Side-chain replacements in a minibinder against a Pirellulaceae alpha/beta hydrolase

The target was an alpha/beta hydrolase family protein from Pirellulaceae, or possibly one domain of it: MQSATGKRSSNKLILIPGFMSPAWMLYPMQQYLKRDFDTVVRWDYPRIFSDLDIVTDSLAKLLDSSNCKSSGESNSERNGERVSIVAHSFGDWITRSALQKTRHQNFGALVSVCPVTTAVPIVRHTRSLSAKLTCELAVMASADRAEVSIPDHIHIKRSIVWVKGEILVQEKSHDPRVARQRHVWAFHNSVLFQRNGWQVIREELQANLFQ

The starting design was a 63-residue minibinder: DDDDEEEKLREKFQDMSYEELEKIADKVAKKAEDNGGDFSEEDLEILRIVFEVMDMKEIEEFR

A model of the two together, with the target as the first chain:
């Protein structure tokens, strides 16, 4: 959309929910963030009997559709649709995995909210009653599978937002592109319904995208 | 006054079962979906507190 004559390219924001939090939980934050972005899309994925390769392929295809093919000629960097992402919890793992697969290159910010970056201790102790039927829990039980990196060729500016009342995920990250880590007085899921949580997420999006 | 109302609500939800709290969240979500996804400030407060309490109950059950 916007060329070099404008100060900003097209700004698209994708919101990605966690495992136990359906996409409707992102509605309030979506409304709040619409003030800063041309488009804010809530993305969702199936949870039962899901093949995670199919899920992450689906997100990668959504990212590919934001590709600047029609404007990717000599002016691709100036005409590309810039994609930013807010990913909650396991949604951050899905995002990192999709980034391994996508051909899209024009990224803005990634704000990871209470991300699953390594094994989730409480999931390891859940009786395996659901583990084989729930691929997401299997990933969260394994550090090796949970610790997927963003590939080096993806240039995305990342911040992490943790909560002071975190009882599910571990506050662990070795990603060197994480510019800042913030803390909010909230709980793992309640942060999605709090103005102070939305404000911090917005600040990190702006700091990484427009500063 | 508002702090008293929030505290009373939290105590009320703490005494509820996880399933009762899920019902409250579902009712608020359905109300918002019927209204184009628009949550009132009061409903946002309810959801925030419900999920605070549900999160705490989940960790207690896993121990």
């Amino acid at each position: 959309m916007q060329s070099a004559t404008g100060k900003r390219s097209s700004n698209k924001l994708i919101l990605i929910p966690g495992f136990m939090s359906p996409a409707w939980m992102l509605y309030p934050m979506q409304q709040y963030l619409k003030r800063d972005f041309d488009t804010v899309v809530r993305w969702d994925y199936p949870r039962i009997f899901s093949d995670l390769d199919i899920v992450t392929d689906s997100l990668a295809k959504l990212l590919d559709s934001s590709n600047c093919k029609s404007s990717g000629e000599s002016n691709s960097e100036r005409n590309g649709e810039r994609v930013s992402i807010v990913a909650h919890s396991f949604g951050d793992w899905i995002t990192r995995s999709a980034l391994q697969k996508t051909r899209h290159q024009n990224f803005g910010a990634l704000v990871s909210v209470c991300p699953v970056t390594t094994a989730v201790p409480i999931v390891r102790h859940t009786r395996s009653l659901s583990a084989k039927l729930t691929c997401e829990l299997a990933v969260m039980a394994s550090a090796d599978r949970a610790e997927v990196s963003i590939p080096d060729h993806i240039h995305i500016k990342r911040s992490i937002v943790w909560v002071k009342g975190e009882i599910l995920v571990q506050e662990k990250s070795h990603d060197p592109r994480v510019a800042r880590q913030r803390h909010v007085w909230a709980f793992h899921n309640s942060v999605l319904f709090q103005r102070n949580g939305w404000q911090v997420i917005r600040e990190e999006l702006q700091a990484n995208l427009f500063q | 006054d508002d702090d008293d109302e929030e505290e009373k609500l939290r105590e009320k939800f703490q005494d509820m079962s996880y399933e009762e709290l899920e019902k409250i969240a579902d009712k608020v979500a359905k109300k918002a979906e019927d209204n184009g996804g628009d949550f009132s400030e009061e409903d946002l407060e309810i959801l925030r507190i419900v999920f605070e309490v549900m999160d705490m109950k989940e960790i207690e059950e896993f121990r």

The site combined helical target residues, including Trp24, Met25, Tyr27, Pro28, Asn189, Ser190, Phe193 and Trp198, with the loop residues Ile167, Phe187, His188 and Gln194. The starting binder met this largely hydrophobic surface mainly through helix 3, helped by helix 2 and the intervening loop. All structures and binding outcomes described here were computed, not measured. A script made each variant from the working design, meaning the best design up to that point.

(1) In binder helix 3, glutamate 52 was changed to aspartate and phenylalanine 62 to valine. Glu52 had rested against target Phe187, and Phe62 against target Ile122 and Thr126. The variant underperformed in silico and could not be placed reliably on the target. Both shorter side chains may have fallen short of their partners, although their effects could not be separated.

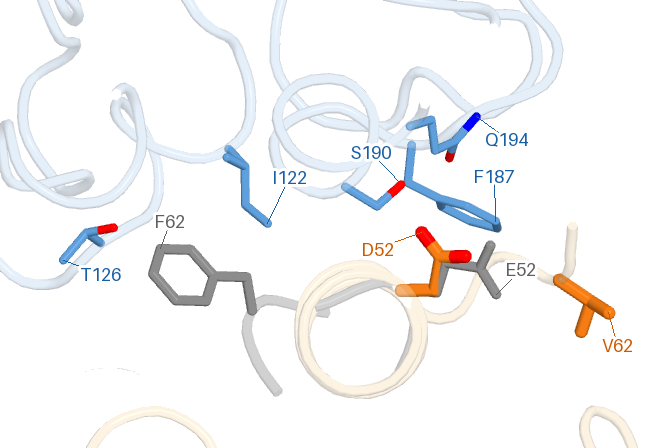
Glutamate 52 to aspartate and phenylalanine 62 to valine, overlaid on the starting pose near target Ile122, Thr126 and Phe187, with old side chains gray, new ones orange and target residues blue. Here and below, any dashes link polar atoms that lie close in one sampled model; the text goes by what most predictions agree on, which may be fewer bonds.

(2) Leucine 44 to valine was combined with arginine 48 to glutamine, both in helix 3. Leu44 had contacted target Pro28 and Trp198, while Arg48 lay against target Gln194. Predicted affinity fell. No dependable bound arrangement emerged, and reduced reach at either position was a plausible cause.

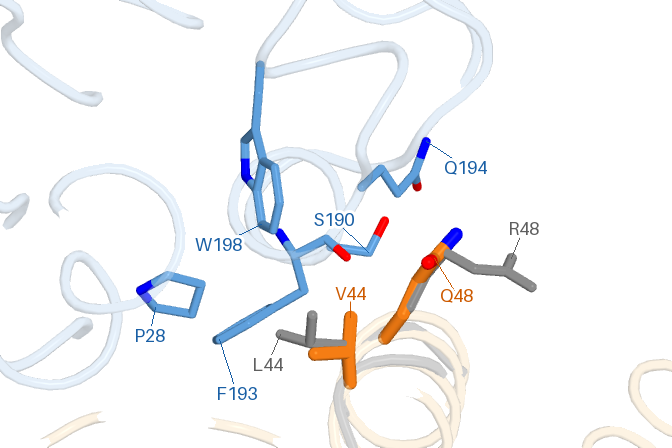
Leucine 44 to valine and arginine 48 to glutamine, overlaid on the starting pose beside target Pro28, Gln194 and Trp198.

(3) Alanine 25 to arginine, in helix 2, was paired with arginine 48 to glutamine. Ala25 had only grazed target Trp24, and Arg48 had met target Gln194. The result was a poorer predicted binder whose position on the target was uncertain. Gln48 had now appeared in two losses, but a bulky charged residue beside Trp24 could equally have been responsible.

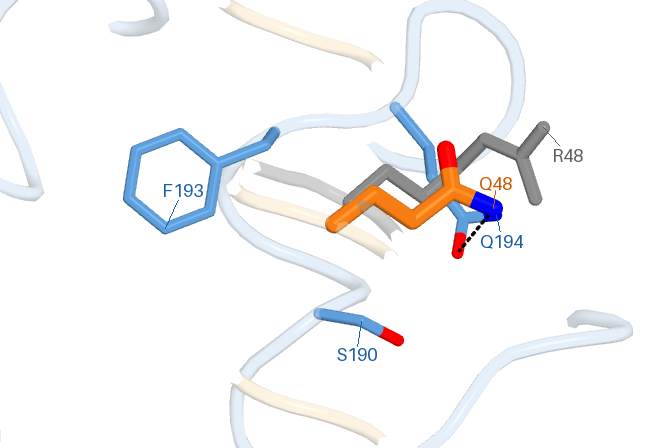
Arginine 48 to glutamine, with target Ser190, Phe193 and Gln194.

(4) The only replacement was phenylalanine 51 to leucine. From the middle of helix 3, the ring had touched target Trp24, Met25, Asn189, Ser190 and Phe193. This brought a predicted loss, with no well-defined complex. With its starting neighbors, the smaller leucine perhaps filled the center of the interface inadequately.

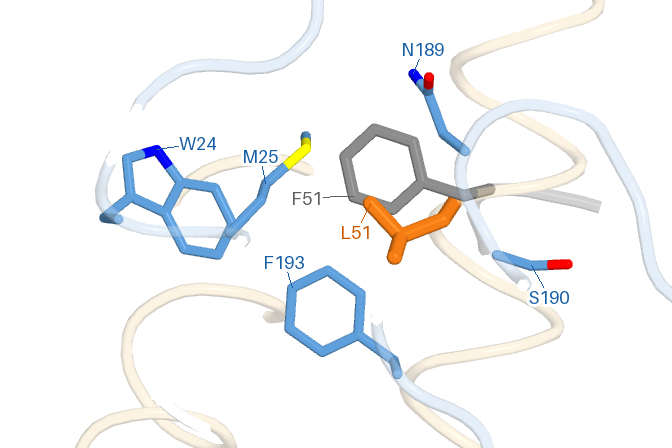
Phenylalanine 51 to leucine, among target Trp24, Met25, Asn189, Ser190 and Phe193.

(5) Glutamate 52 to aspartate was tried with isoleucine 59 to asparagine. These helix 3 residues had contacted target Phe187 and Ile167, respectively. The modelled interaction got weaker, and the new contacts could not be assigned. Either the shorter acid or the polar amide may have been a poor match for its hydrophobic partner.

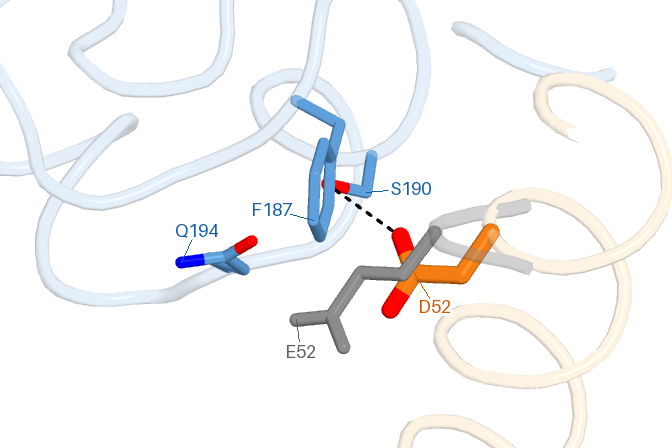
Glutamate 52 to aspartate, with target Phe187, Ser190 and Gln194.

(6) Aspartate 55, in helix 3, was changed to glutamate. It had leaned on target Phe187 and hydrogen-bonded to the backbone of His188 and Asn189, as well as the Asn189 side chain. Predicted affinity was about unchanged, so the starting design remained the working design. Glu55 touched target Leu168 instead, binder Phe51 lost target Asn189 and Ser190, and binder Met56 lost target Phe187, while binder Glu52 gained target Ser190. These contacts did not readily explain the even outcome.

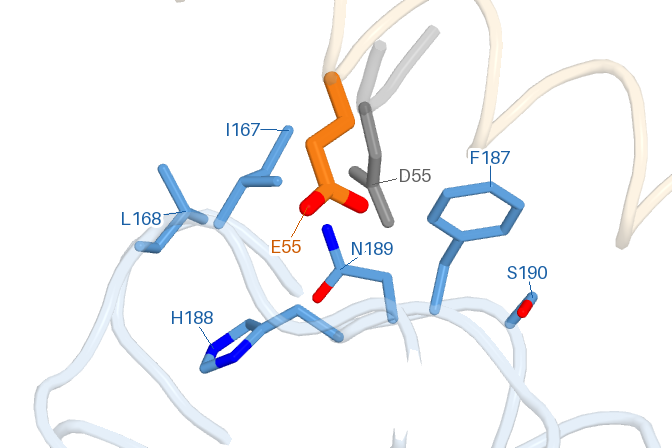
Aspartate 55 to glutamate, near target Leu168, Phe187, His188 and Asn189.

(7) Isoleucine 59, which had lain against target Ile167 from late in helix 3, was changed to aspartate. The variant was a poorer predicted binder and had no reliable placement. A charged group probably could not substitute for the hydrophobic contact, a reading also consistent with the polar asparagine in variant 5.

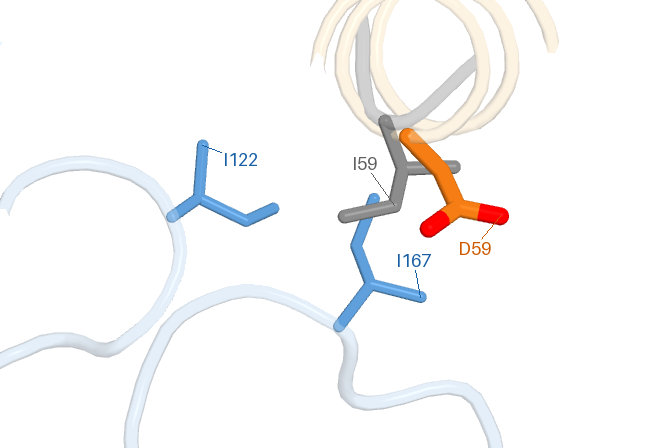
Isoleucine 59 to aspartate, with target Ile122 and Ile167.

(8) Alanine 25 to arginine accompanied leucine 44 to tryptophan. The alanine had brushed target Trp24, and the leucine had sat against target Pro28 and Trp198. In silico, the pair underperformed the working design, leaving the bound geometry unresolved. Both replacements added considerable bulk, so crowding at either position was possible.

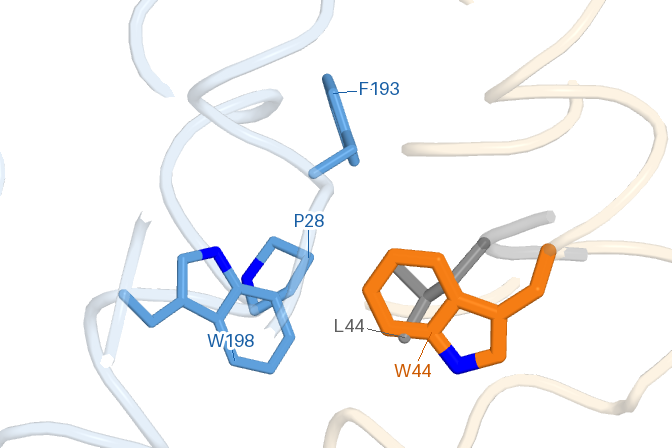
Leucine 44 to tryptophan, beside target Pro28, Phe193 and Trp198.

(9) Glutamate 52 to lysine reversed the charge of a helix 3 residue that had touched target Phe187. Predicted affinity dropped, and no trustworthy complex was obtained. Together with the aspartate variants, this suggested that both the charge and the length of glutamate might matter, although only lysine was tested alone.

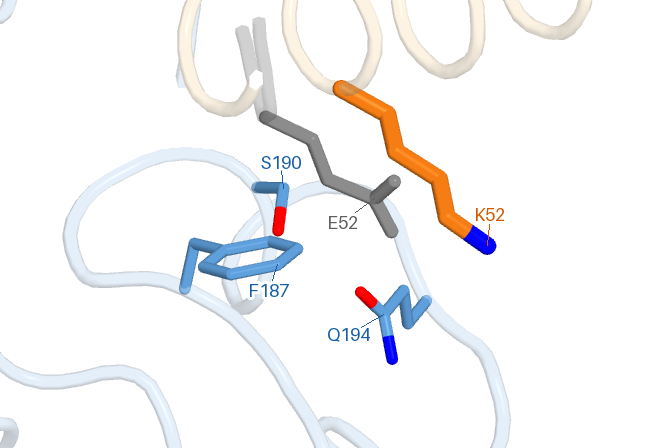
Glutamate 52 to lysine, with target Phe187, Ser190 and Gln194.

(10) Glutamate 33 to arginine, in helix 2, was combined with aspartate 55 to asparagine. Glu33 had lightly touched target Trp24 and Tyr27, while Asp55 had contacted target Phe187 and hydrogen-bonded to His188 and Asn189. The outcome was a predicted loss, without a settled binding mode, and the starting design was retained. A neutral amide may have accepted backbone hydrogen bonds less well than a carboxylate, but the charge reversal at position 33 could not be excluded.

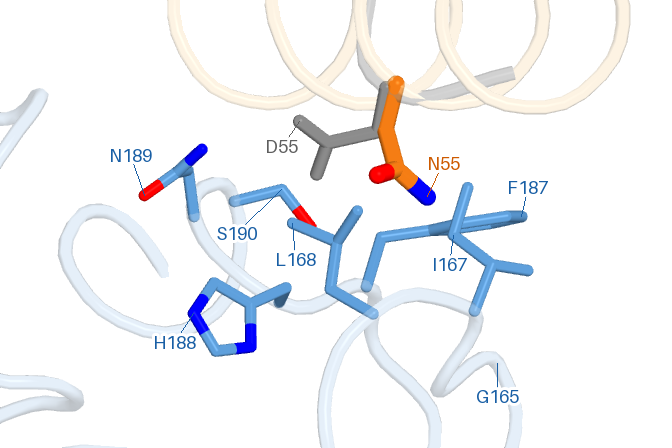
Aspartate 55 to asparagine, overlaid on the starting pose near target Phe187, His188, Asn189 and Ser190.

(11) Aspartate 38 to glutamate, in the binder loop, came with leucine 47 to isoleucine, in helix 3. Asp38 had made no persistent target contact, whereas Leu47 had met target Trp24 and Phe193. The variant outperformed the start in silico and became the working design. Ile47 kept both partners, Glu38 grazed target Gln31, and binder Glu33 now settled against target Tyr27. A subtle reseating of the binder may have helped, though neither replacement could be credited alone.

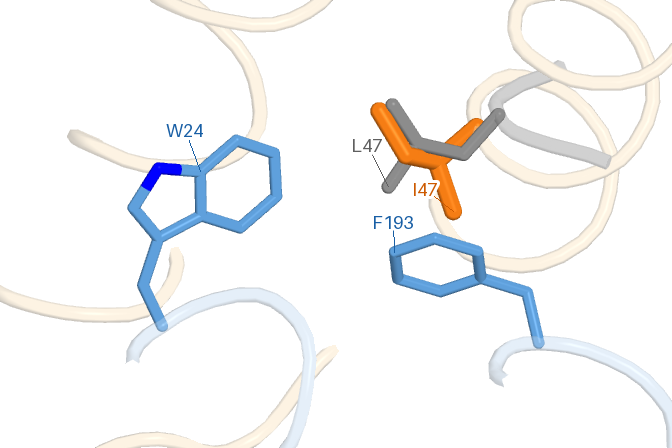
Leucine 47 to isoleucine, with target Trp24 and Phe193.

(12) Aspartate 55 to glutamate was tried in the new working design. Here Asp55 had contacted target Phe187 and Asn189, hydrogen-bonding to the Asn189 side chain and the backbone of Asn189 and Ser190. Predicted affinity rose, and the replacement was carried forward. Glu55 lay against target Phe187, His188 and Asn189 and bonded to the backbone of His188, Asn189 and Ser190. Since the same replacement had been neutral in variant 6, the intervening changes probably positioned the longer acid to reach these backbone amides.

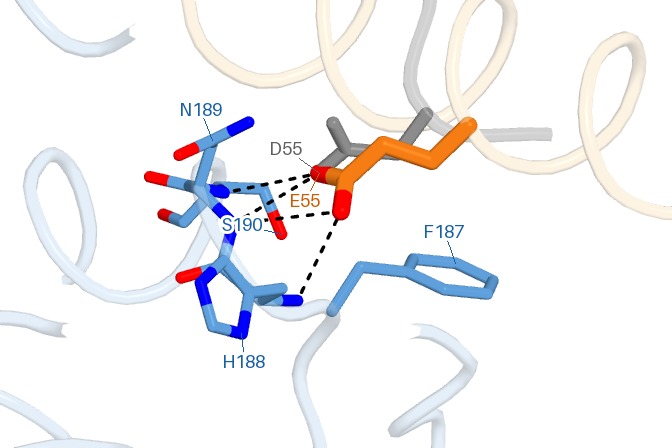
Aspartate 55 to glutamate, with target Phe187, His188, Asn189 and Ser190.

(13) Alanine 29 to glycine, in helix 2, was paired with leucine 44 to isoleucine. Ala29 had pressed against target Trp24, and Leu44 against target Pro28 and Trp198. The modelled interaction got stronger, and both replacements were kept. Gly29 only skimmed Trp24, while Ile44 retained the leucine's partners and added target Phe193. Unlike valine or tryptophan, isoleucine changed shape while preserving size, which may have improved the fit; extra room beside Trp24 could also have contributed.

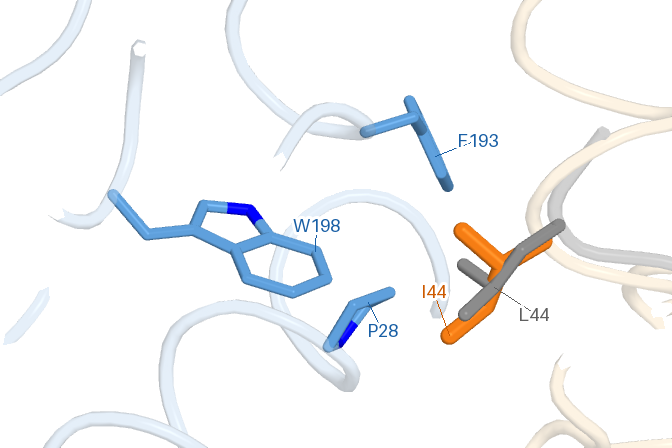
Leucine 44 to isoleucine, beside target Pro28, Phe193 and Trp198.

(14) Isoleucine 47 to valine and phenylalanine 51 to leucine altered adjacent turns of helix 3. Both old residues had touched target Trp24 and Phe193, and Phe51 had also reached Met25, Asn189 and Ser190. This variant was a better predicted binder and became the working design. Val47 kept Phe193, and Leu51 kept Met25, Ser190 and Phe193, but neither retained Trp24. Contacts alone did not explain the gain. Because Leu51 had been unfavorable in variant 4, its effect apparently depended on Val47 or the earlier replacements, perhaps through closer seating of the helix.

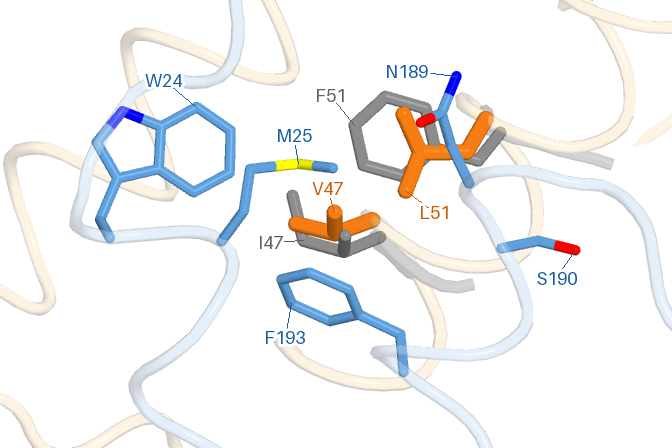
Isoleucine 47 to valine and phenylalanine 51 to leucine, among target Trp24, Met25, Ser190 and Phe193.

(15) Aspartate 26, a helix 2 residue in marginal contact with target Trp24, was changed to asparagine. Predicted binding stayed about level, and the replacement was not adopted. Asn26 brushed target Pro22 and Trp24, while binder Ala25 lost its contact with Trp24. The charge at this peripheral position seemed to matter little.

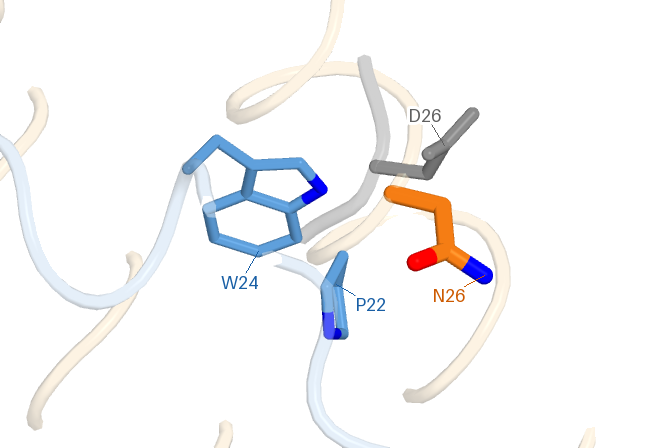
Aspartate 26 to asparagine, with target Pro22 and Trp24.

(16) Glutamate 42 to arginine altered a residue early in helix 3 that had no consistent target contact. The modelled interaction was essentially unchanged, and the working design stood. Arg42 also made no lasting contact, which probably explained why the charge reversal was tolerated.

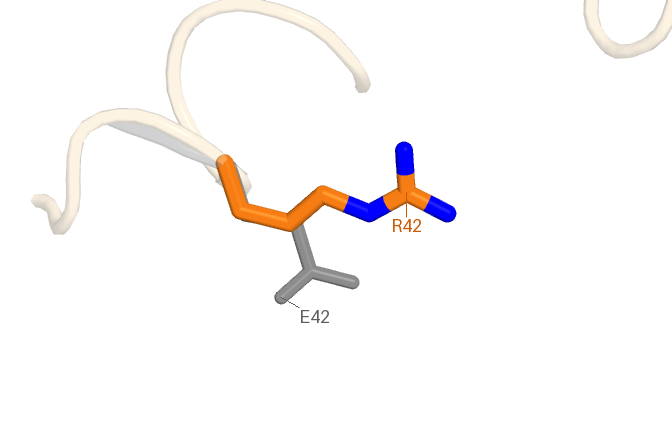
Glutamate 42 to arginine, with no target residue near enough to be drawn.

(17) Alanine 25 to tryptophan was combined with phenylalanine 39 to tryptophan. Ala25 had rested on target Trp24, and Phe39, in the binder loop, on target Trp24, Tyr27, Pro28 and Phe193. Predicted affinity fell, and neither replacement was kept. Binder Trp25 reached target Pro22, Trp24 and Met25, and Trp39 preserved the phenylalanine's partners. However, binder Tyr18 lost target Arg127 and binder Glu33 lost target Tyr27, suggesting that one or both larger rings displaced helix 2.

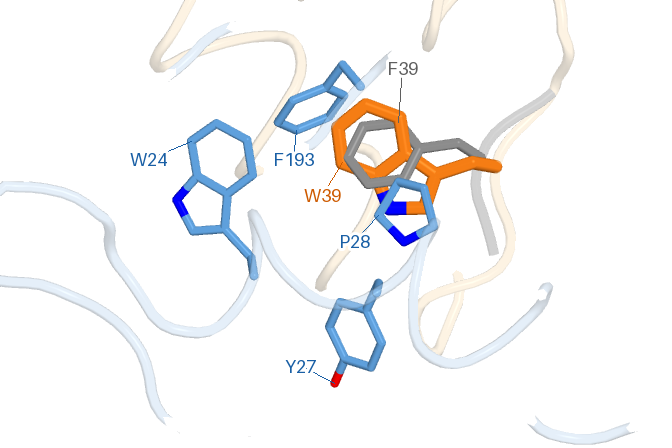
Phenylalanine 39 to tryptophan, among target Trp24, Tyr27, Pro28 and Phe193.

The best design overall was variant 14, a far better predicted binder than the start, with a confidently modelled interface. It carried Gly29, Glu38, Ile44, Val47, Leu51 and Glu55.

Final sequence: DDDDEEEKLREKFQDMSYEELEKIADKVGKKAEDNGGEFSEEDIEIVRIVLEVMEMKEIEEFR

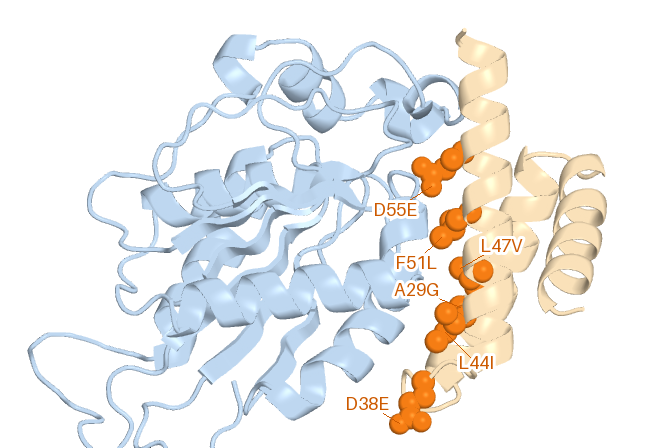
The whole final complex, with the target pale blue, the binder pale orange and the side chains that differ from the start as orange spheres.

The predictions favored a binder that covered the target's hydrophobic patch with moderately sized aliphatic side chains. Binder Ile44, Val47 and Leu51 converged on target Phe193, with Ile44 also reaching Pro28 and Trp198 and Leu51 reaching Met25. The aromatic binder Phe39 covered target Trp24, Tyr27 and Pro28, while small residues at binder positions 25 and 29 left room for Trp24. The aliphatic replacements all arrived in paired changes, so the support was for the combination.

Farther along helix 3, the predictions favored an acid at position 55 able to reach the target backbone from His188 to Ser190, glutamate at 52 beside target Phe187, and a hydrophobic residue at 59 against target Ile167. In the final model, binder Met56 also touched Phe187, binder Phe62 met target Val123, and binder Glu61 formed a salt bridge with target Arg127, although none of these was tested alone.

The clearest replacements to avoid were lysine at 52 and aspartate at 59. Bulky residues at 25, tryptophan at 39, size changes at 44, glutamine at 48 and asparagine at 55 appeared only in paired predicted losses and were less certain liabilities. Glu55 and Leu51 featured in predicted gains only after other positions had changed, so a replacement set aside in one design could merit another test in the next.